Antibody variants against a Vibrio gamma-glutamylcyclotransferase family protein

The target was a gamma-glutamylcyclotransferase family protein from Vibrio.

Target sequence: MHLVFVYGTLRQGESHHDYLNGSKLLGYFETPPSYALHDLGPYPGLIAGQQSIKGEVYQVDEKTLIKLDVLEDVPVEYRRETIDTPYGLAWIYIYQDTSGLTNLIESGDWCQRI

Starting antibody Fv, with heavy (H:) and light (L:) chains each numbered sequentially: VH: QVQLQESGPGLVKPSETLSLTCTVSGFSITSSILHWVRQAPGKGLEWLGVITSSGATLYNTPFTSRLTISVDTSKNQFSLKLSSVTAADTAVYYCARTDLNAFAHWGQGTLVTVSS VL: EIVLTQSPDFQSVTPKEKVTITCRASQSVHSKLHWYQQKPDQSPKLLIKHISTLESGIPSRFSGSGSGTDFTLTINSLEAEDAATYYCQQSAYTPYTFGQGTKLEIK

A model of the two together, with the target as the first chain:
């Protein structure tokens, strides 16, 4: 079993949330101010920066994690890193290409990107 | 420059194992997600499966008992084995690499005929 | 499994006409819908990724539109070299799936 912190299209109510069907929501979390969340259109890109990012922590099985890695085109488009959460050490997907990122989501919350 | 090239026997007997390799250049096989797709003569495209950079695999449902996708990092190759073949497995077999989840890079394809 | 149904299966067209090919998904594929061109004895060639993003090197007469379950590939002012089979493909969920194809011929 793995923990995953999700901040974009995998969140409740978002386009790919059904990847987490059958996975247990452990709770909500806002990161330390170590990131920058950018709007890429159909999905976000998360890189290093000075924002706190709002998200959700799920407990997922190995098969679900593999499907997430395929969805995120790991390691080309995104890479997995670890982050400390109140629920334990969780995976977080970090965007690889920092060039051309011009649309910052100032709220730090994909669900409030407008 | 990204290139992929399929190779293997063009003729396989029914009930035997189809075995193909995909030789890649212009990128490291350990830094990419790689797919196999096939196309029966005169038919559409069918996704077979994927191997992740960690060596984990996902297969299309009809193939889960017969398909093995693997990687040899020392040769910069990945391979496909399909056991217990029938005439329905006659197809052109492609290896492919995604860019932003779209198949931007395809091998030239290799025809495999299943016949006695 | 997500079924992609293309329309038409076949179309014979005159050069310089506008051609429209549709792709309908059995459930939402969100933005993960792509278009390929395949000429006889060749590998598929990516034309458009993520509904409407034109791949580098593809002529601007090709465009894509749509959302969710209904998608369109448009060829403005068809050229003779556009005679080929066209496929839509989704990557929103595994297994990845393709439409059955649309064959375009030139009159």
């Amino acid at each position: 079993m793995h923990l995953v912190f999700v901040y974009g299209t995998l969140r409740q109510g978002e386009s790919h949330h059904d990847y987490l069907n059958g996975s247990k929501l452990l709770g909500y979390f806002e990161t330390p101010p170590s990131y920058a969340l950018h709007d890429l259109g159909p999905y976000p890109g998360l890189i290093a920066g000075q924002q706190s990012i709002k998200g959700e922590v799920y407990q997922v099985d190995e098969k679900t994690l593999i499907k997430l890695d395929v969805l995120e085109d790991v390691p080309v488009e995104y890479r997995r890193e670890t982050i400390d959460t109140p629920y334990g050490l969780a995976w977080i997907y970090i965007y690889q290409d920092t060039s051309g990122l011009t649309n910052l989501i100032e709220s730090g919350d994909w669900c409030q990107r407008i | 420059q990204v290139q992929l090239q399929e190779s293997g026997p063009g003729l396989v007997k029914p009930s035997e194992t189809l075995s193909l390799t995909c030789t890649v250049s212009g990128f490291s096989i350990t830094s990419s997600i790689l797919h196999w797709v096939r196309q029966a003569p005169g038919k559409g495209l069918e996704w077979l499966g994927v191997i992740t950079s960690s060596g984990a695999t996902l297969y299309n449902t009809p193939f889960t008992s017969r398909l093995t996708i693997s990687v040899d990092t020392s040769k910069n190759q990945f391979s496909l084995k399909l056991s217990s073949v029938t005439a329905a497995d006659t197809a052109v077999y492609y290896c492919a690499r995604t860019d932003l989840n779209a198949f931007a890079h395809w091998g030239q394809g290799t025809l495999v005929t299943v016949s006695s | 499994e997500i079924v992609l149904t293309q329309s038409p299966d076949f179309q014979s067209v005159t050069p310089k006409e506008k051609v429209t090919i549709t792709c309908r998904a059995s459930q939402s594929v969100h933005s993960k819908l792509h278009w390929y061109q395949q000429k006889p004895d060749q590998s598929p060639k990516l034309l458009i990724k993520h509904i409407s993003t034109l791949e580098s090197g593809i002529p601007s007469r090709f465009s894509g539109s749509g959302s969710g379950t209904d998608f369109t590939l448009t060829i403005n002012s068809l050229e003779a070299e556009d005679a080929a089979t066209y496929y839509c493909q989704q990557s929103a969920y595994t297994p990845y799936t393709f439409g059955q194809g649309t064959k375009l011929e030139i009159k």

All structures and binding outcomes here were computed predictions, not laboratory measurements.

Trial 1 made the edit H:Ser53→Leu in CDR-H2, where serine rested against target Pro75. Predicted affinity was essentially unchanged, so the starting design was kept. Leucine met the same proline while H:Ile33 lost contact with target Asp73, and the extra hydrophobic surface apparently offered no net benefit.

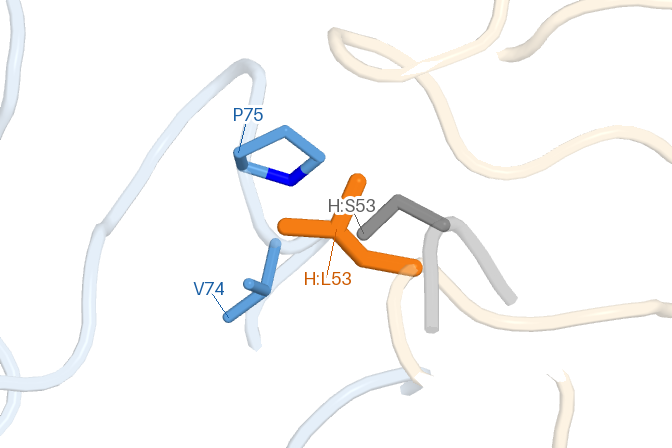
H:Ser53→Leu beside target Val74 and Pro75, with the old side chain gray, the new one orange and target residues blue. Throughout, dashed lines are the polar contacts of just the one model drawn; the discussion ignores those that don't recur across predictions.

Trial 2 tested L:Ala92→Arg in CDR-L3, where the alanine backbone hydrogen-bonded to target Tyr19. The variant scored below the start and was dropped. Arginine kept that bond and added a salt bridge to target Asp18, a hydrogen bond to the Ser15 backbone and contact with His16. However, L:His30 lost its own contact with target His16, suggesting that arginine crowded a useful neighbor.

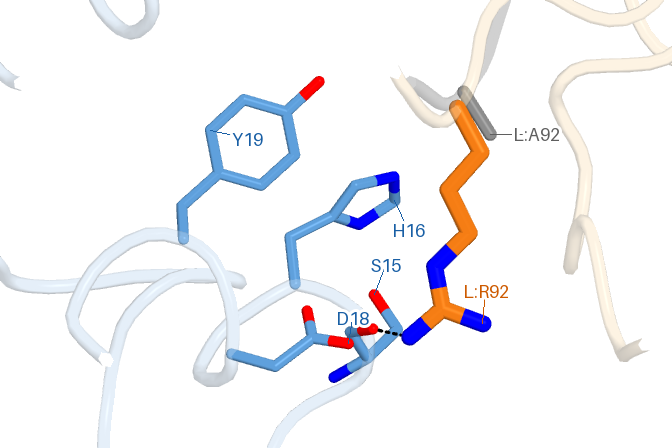
L:Ala92→Arg with target Ser15, His16, Asp18 and Tyr19.

Trial 3 combined H:Ile33→Val/L:Thr94→Tyr. The CDR-H1 isoleucine lay against target Asp73 and Val74, while the CDR-L3 threonine only grazed target Tyr19, Lys67 and Val70. Predicted affinity decreased, and neither edit was kept. Tyrosine engaged threonine's neighbors more fully, but valine shifted to target Val70. Target Asp73 lost its hydrogen bond from H:Thr98 and lay near the like-charged H:Asp99, possibly outweighing the added packing.

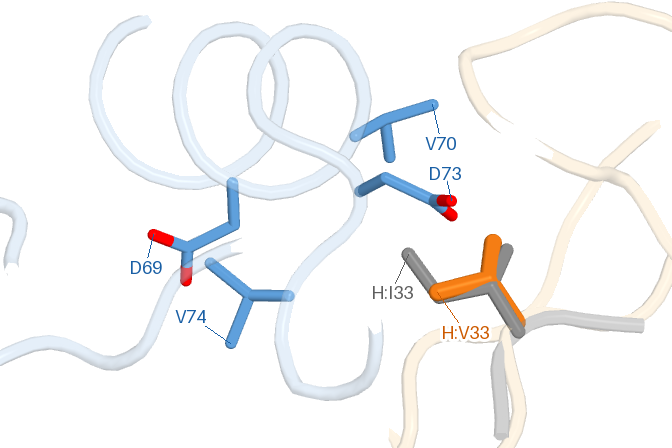
H:Ile33→Val with target Asp69, Val70, Asp73 and Val74.

Trial 4 introduced H:Ala56→Gly in CDR-H2, where alanine touched Ile66 on a target helix. The edit was predicted to boost binding, and this became the best design so far. Glycine hardly reached that isoleucine, so no new contact explained the gain. Losing the methyl group may have relieved crowding or freed the loop's backbone.

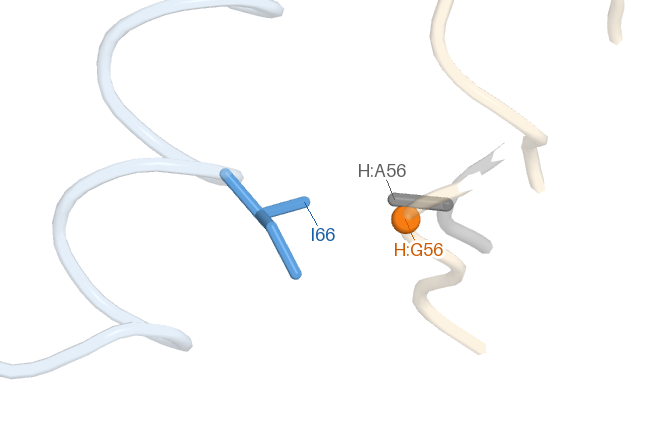
H:Ala56→Gly beside target Ile66.

Trial 5 paired L:Ala92→Asp/L:Tyr93→Lys. Alanine had its backbone bond to target Tyr19, while tyrosine lay against target Asp18 and Tyr19 and hydrogen-bonded to the former. The pair scored above the best design so far and was carried forward. Aspartate kept the backbone bond and added a hydrogen bond to target His16; lysine formed a salt bridge with target Asp18 and still touched Tyr19. Either polar pairing could have supplied the gain.

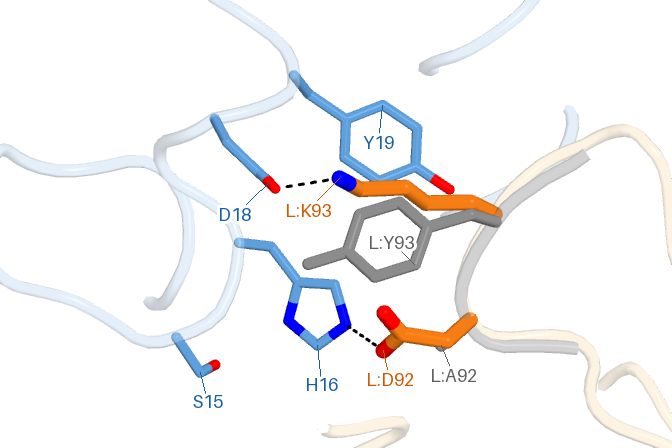
L:Ala92→Asp/L:Tyr93→Lys with target Ser15, His16, Asp18 and Tyr19.

Trial 6 made L:Asp92→Phe/L:Lys93→Val, replacing those partners of target His16 and Asp18. The result was expected to be a far weaker binder and was discarded. Phenylalanine leaned on target His16 and valine on target Tyr19, but the histidine hydrogen bond and the salt bridge vanished. L:His30 also lost its bond to target Ser15 and its contact with His16. Hydrophobic packing seemed a poor substitute on this polar patch.

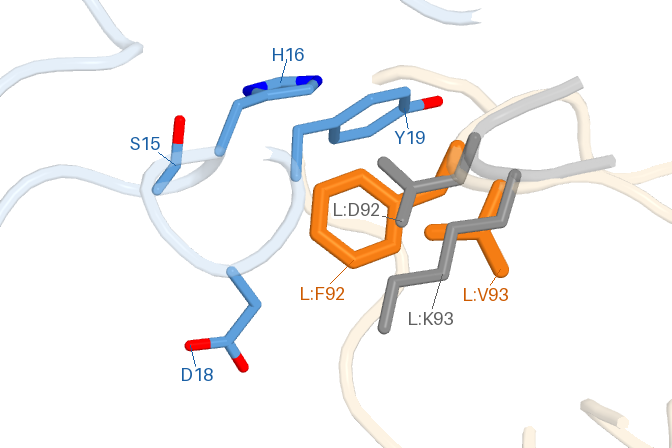
L:Asp92→Phe/L:Lys93→Val with target Ser15, His16, Asp18 and Tyr19.

Trial 7 tested H:Ile33→Val/H:Leu100→Ile. H:Ile33 contacted target Asp73 and Val74; the CDR-H3 leucine touched target Glu77 and bonded through its backbone to Asp73. Predicted affinity held about level, and the edits were not kept. The new isoleucine reproduced leucine's contacts, valine drew back, and the H:Thr98 bond to target Asp73, lost in trial 5, returned. These small changes may have been individually neutral or may have cancelled out.

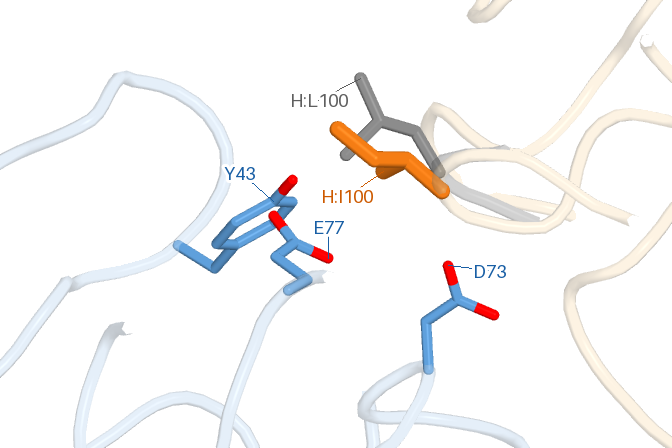
H:Leu100→Ile with target Tyr43, Asp73 and Glu77.

Trial 8 changed the hydrogen-bond partner of target His16 alone, with L:Asp92→Gln. This was expected to reduce affinity, so aspartate stayed. Glutamine still bonded to target His16 and Tyr19 and also reached the Ser15 backbone, but L:His30 lost contact with target His16. A shorter, negatively charged side chain probably fitted beside the histidine better than a longer, neutral one.

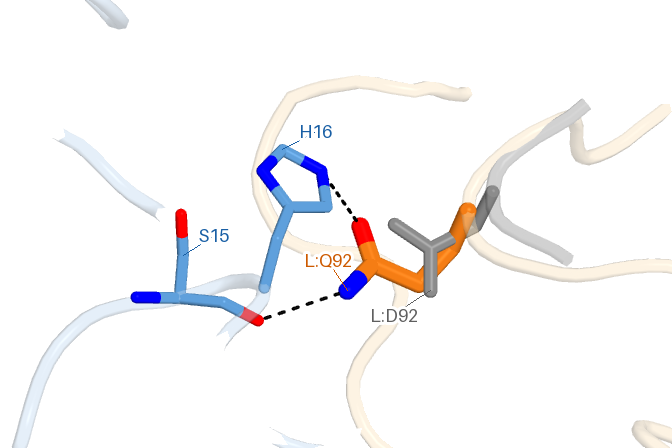
L:Asp92→Gln beside target Ser15 and His16.

Trial 9 combined H:Ile33→Thr/H:Ser53→Asn, where isoleucine met target Asp73 and Val74 and serine met target Pro75. It scored about even with the best design so far and was set aside. Threonine hydrogen-bonded to the target Val74 backbone, asparagine stayed against the proline, and H:Thr98 and H:Asn101 gained bonds to target Asp73. New hydrogen bonds replace bonds to water, which may explain their small net effect.

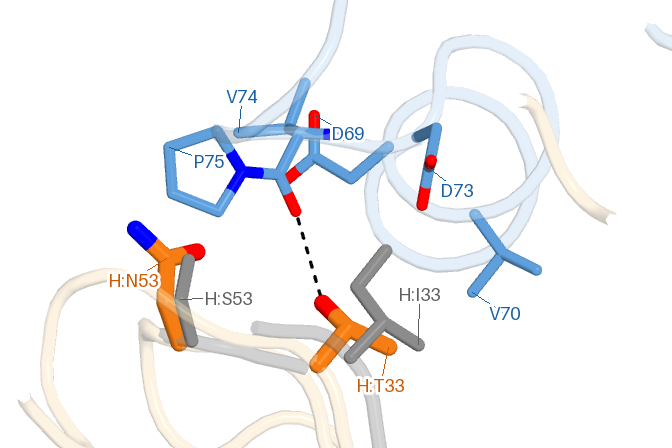
H:Ile33→Thr/H:Ser53→Asn with target Asp69, Val70, Asp73, Val74 and Pro75.

Trial 10 made H:Ser53→Asn/L:Asp92→Gly, altering the partners of target Pro75 and His16, respectively. The pair was predicted to diminish binding and was dropped. Asparagine retained the proline contact, but glycine kept only the backbone bond to target Tyr19, and L:Lys32 replaced L:His30 against target His16. Losing aspartate was the likelier cause, since asparagine had been tolerated in trial 9, though neither edit was tested alone.

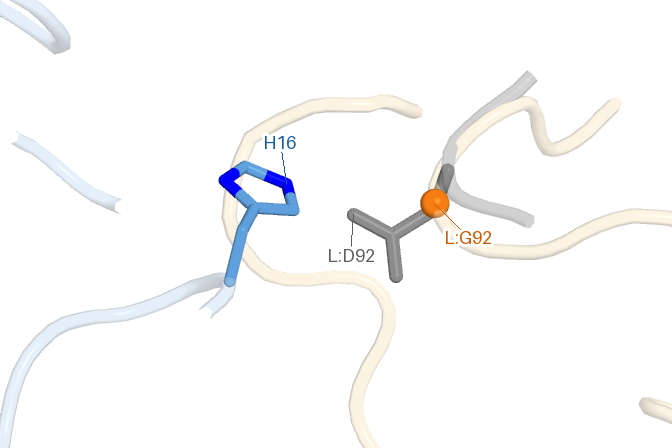
L:Asp92→Gly beside target His16.

Trial 11 introduced L:His30→Tyr in CDR-L1, where histidine lay against target Ser15 and His16 and hydrogen-bonded to the serine's backbone. Predicted binding hardly moved, and histidine was retained. Tyrosine made the same contacts, suggesting that either polar aromatic ring could serve.

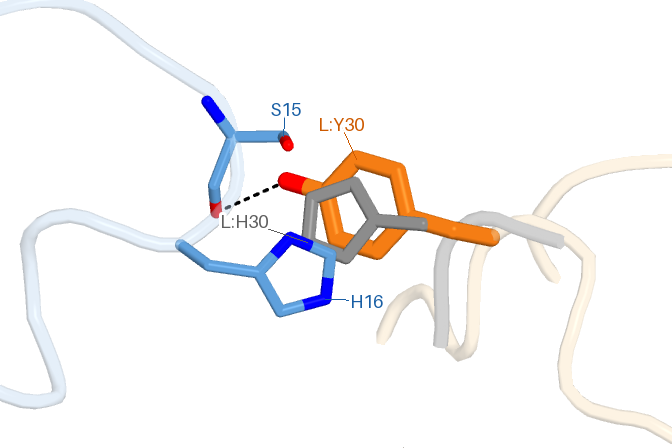
L:His30→Tyr beside target Ser15 and His16.

Trial 12 paired H:Asn101→Pro/L:Tyr96→Asp. The CDR-H3 asparagine hydrogen-bonded to the backbone of target Val70, a residue the CDR-L3 tyrosine lightly brushed. Predicted affinity decreased sharply, and both edits were discarded. Proline touched target Asp73 but could not donate the hydrogen bond, while aspartate found no consistent target partner. The lost bond, a stiffened loop or a charge replacing an aromatic ring could each have contributed.

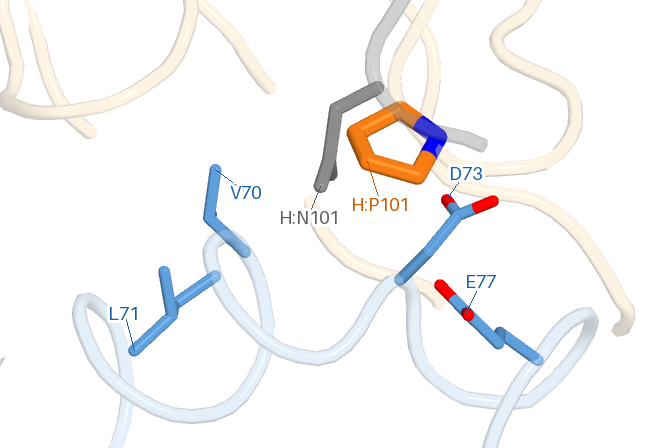
H:Asn101→Pro with target Val70, Leu71, Asp73 and Glu77.

Trial 13 tested H:Ser31→Phe in CDR-H1, where serine only skimmed target Pro75 and Val76. The variant scored below the best design so far and was not kept. Phenylalanine made just marginal contact with the proline, so the contacts did not explain the decline.

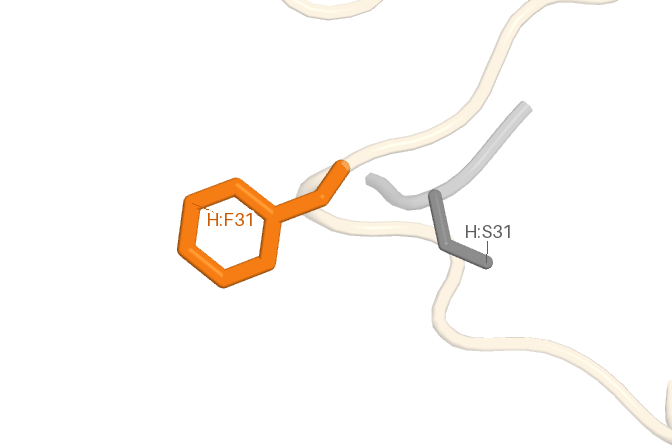
H:Ser31→Phe, with the old binder overlaid on the new pose and no target residue close enough to draw.

Trial 14 made H:Gly56→Ile, where glycine scarcely reached target Ile66. The edit was expected to reduce affinity greatly, so glycine stayed. The two isoleucines now touched, but as with alanine, more contact here went with weaker predicted binding. A branched side chain probably crowded the helix or strained the binder's loop.

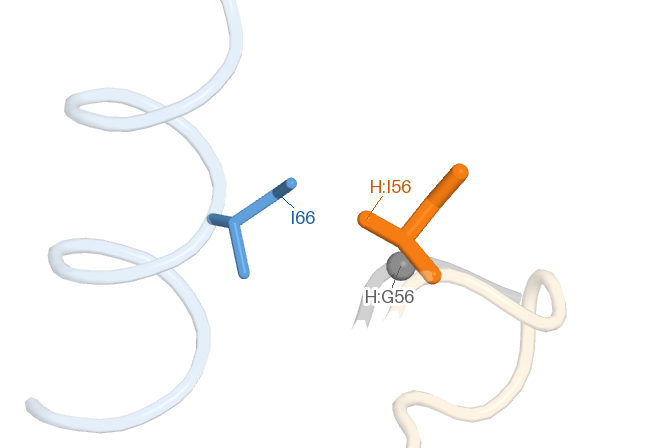
H:Gly56→Ile beside target Ile66.

Trial 15 introduced H:Ser31→Asp at the serine bordering target Pro75 and Val76. Predicted affinity was about the same, and serine was retained. Aspartate stayed on the fringe of both residues, suggesting that this edge position tolerated a small polar side chain.

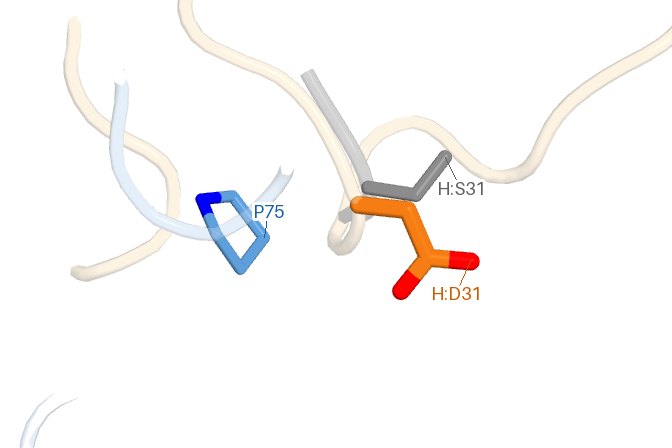
H:Ser31→Asp beside target Pro75.

Trial 16 combined H:Leu100→Tyr/L:Lys93→Tyr. Leucine touched target Glu77 and had a backbone bond to Asp73; lysine paired with target Asp18 and touched Tyr19. Predicted affinity increased, and both edits were kept. H:Tyr100 preserved leucine's contacts, and the restored L:Tyr93 hydrogen-bonded to target Asp18 while resting against it and Tyr19. H:Thr98 and H:Asn101 gained bonds to target Asp73, which no longer sat near H:Asp99, although L:His30 lost its bond to target Ser15. Better surroundings for target Asp73 may have helped, but neither edit could be credited alone.

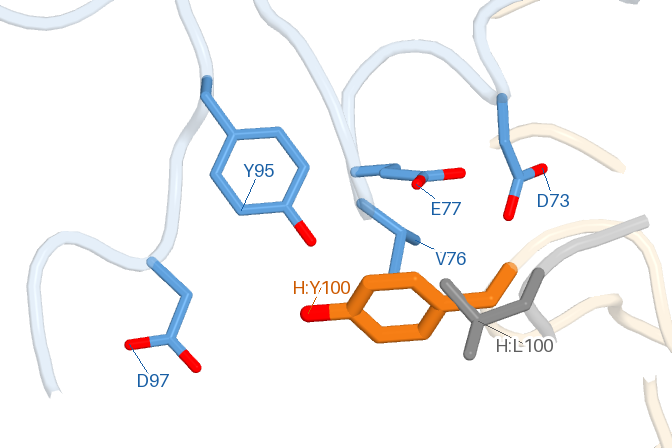
H:Leu100→Tyr with target Asp73, Val76, Glu77, Tyr95 and Asp97.

The best design overall came from trial 16. It differed from the start by H:Ala56→Gly/H:Leu100→Tyr/L:Ala92→Asp and was expected to be a far stronger binder, with a confidently modelled interface.

Final sequences: VH: QVQLQESGPGLVKPSETLSLTCTVSGFSITSSILHWVRQAPGKGLEWLGVITSSGGTLYNTPFTSRLTISVDTSKNQFSLKLSSVTAADTAVYYCARTDYNAFAHWGQGTLVTVSS VL: EIVLTQSPDFQSVTPKEKVTITCRASQSVHSKLHWYQQKPDQSPKLLIKHISTLESGIPSRFSGSGSGTDFTLTINSLEAEDAATYYCQQSDYTPYTFGQGTKLEIK

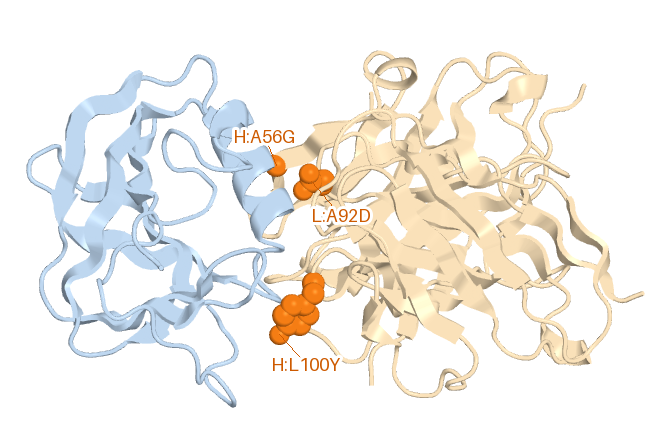
The whole final complex, with the target pale blue, the binder pale orange and side chains that differ from the start as orange spheres.

Along target Ser15 to Tyr19, the predictions favored polar partners: aspartate at L:92 for target His16, histidine or tyrosine at L:30, and a hydrogen-bond donor at L:93 for target Asp18, with tyrosine in the best combination. Against the target helix from Lys63 to Val70, the best model placed the hydrophobic and aromatic side chains H:Ile33, H:Val50, H:Leu58 and L:Tyr96, with glycine at H:56. In CDR-H3, H:Thr98 and H:Asn101 supplied hydrogen bonds around target Val70 and Asp73, while H:Tyr100 lay against target Glu77.

The predictions disfavored added bulk at H:56, phenylalanine at H:31, long side chains at L:92, a hydrophobic pair at L:92 and L:93, and proline at H:101 together with aspartate at L:96. Extra contacts alone were a poor guide to predicted affinity, especially when they came at a neighbor's expense.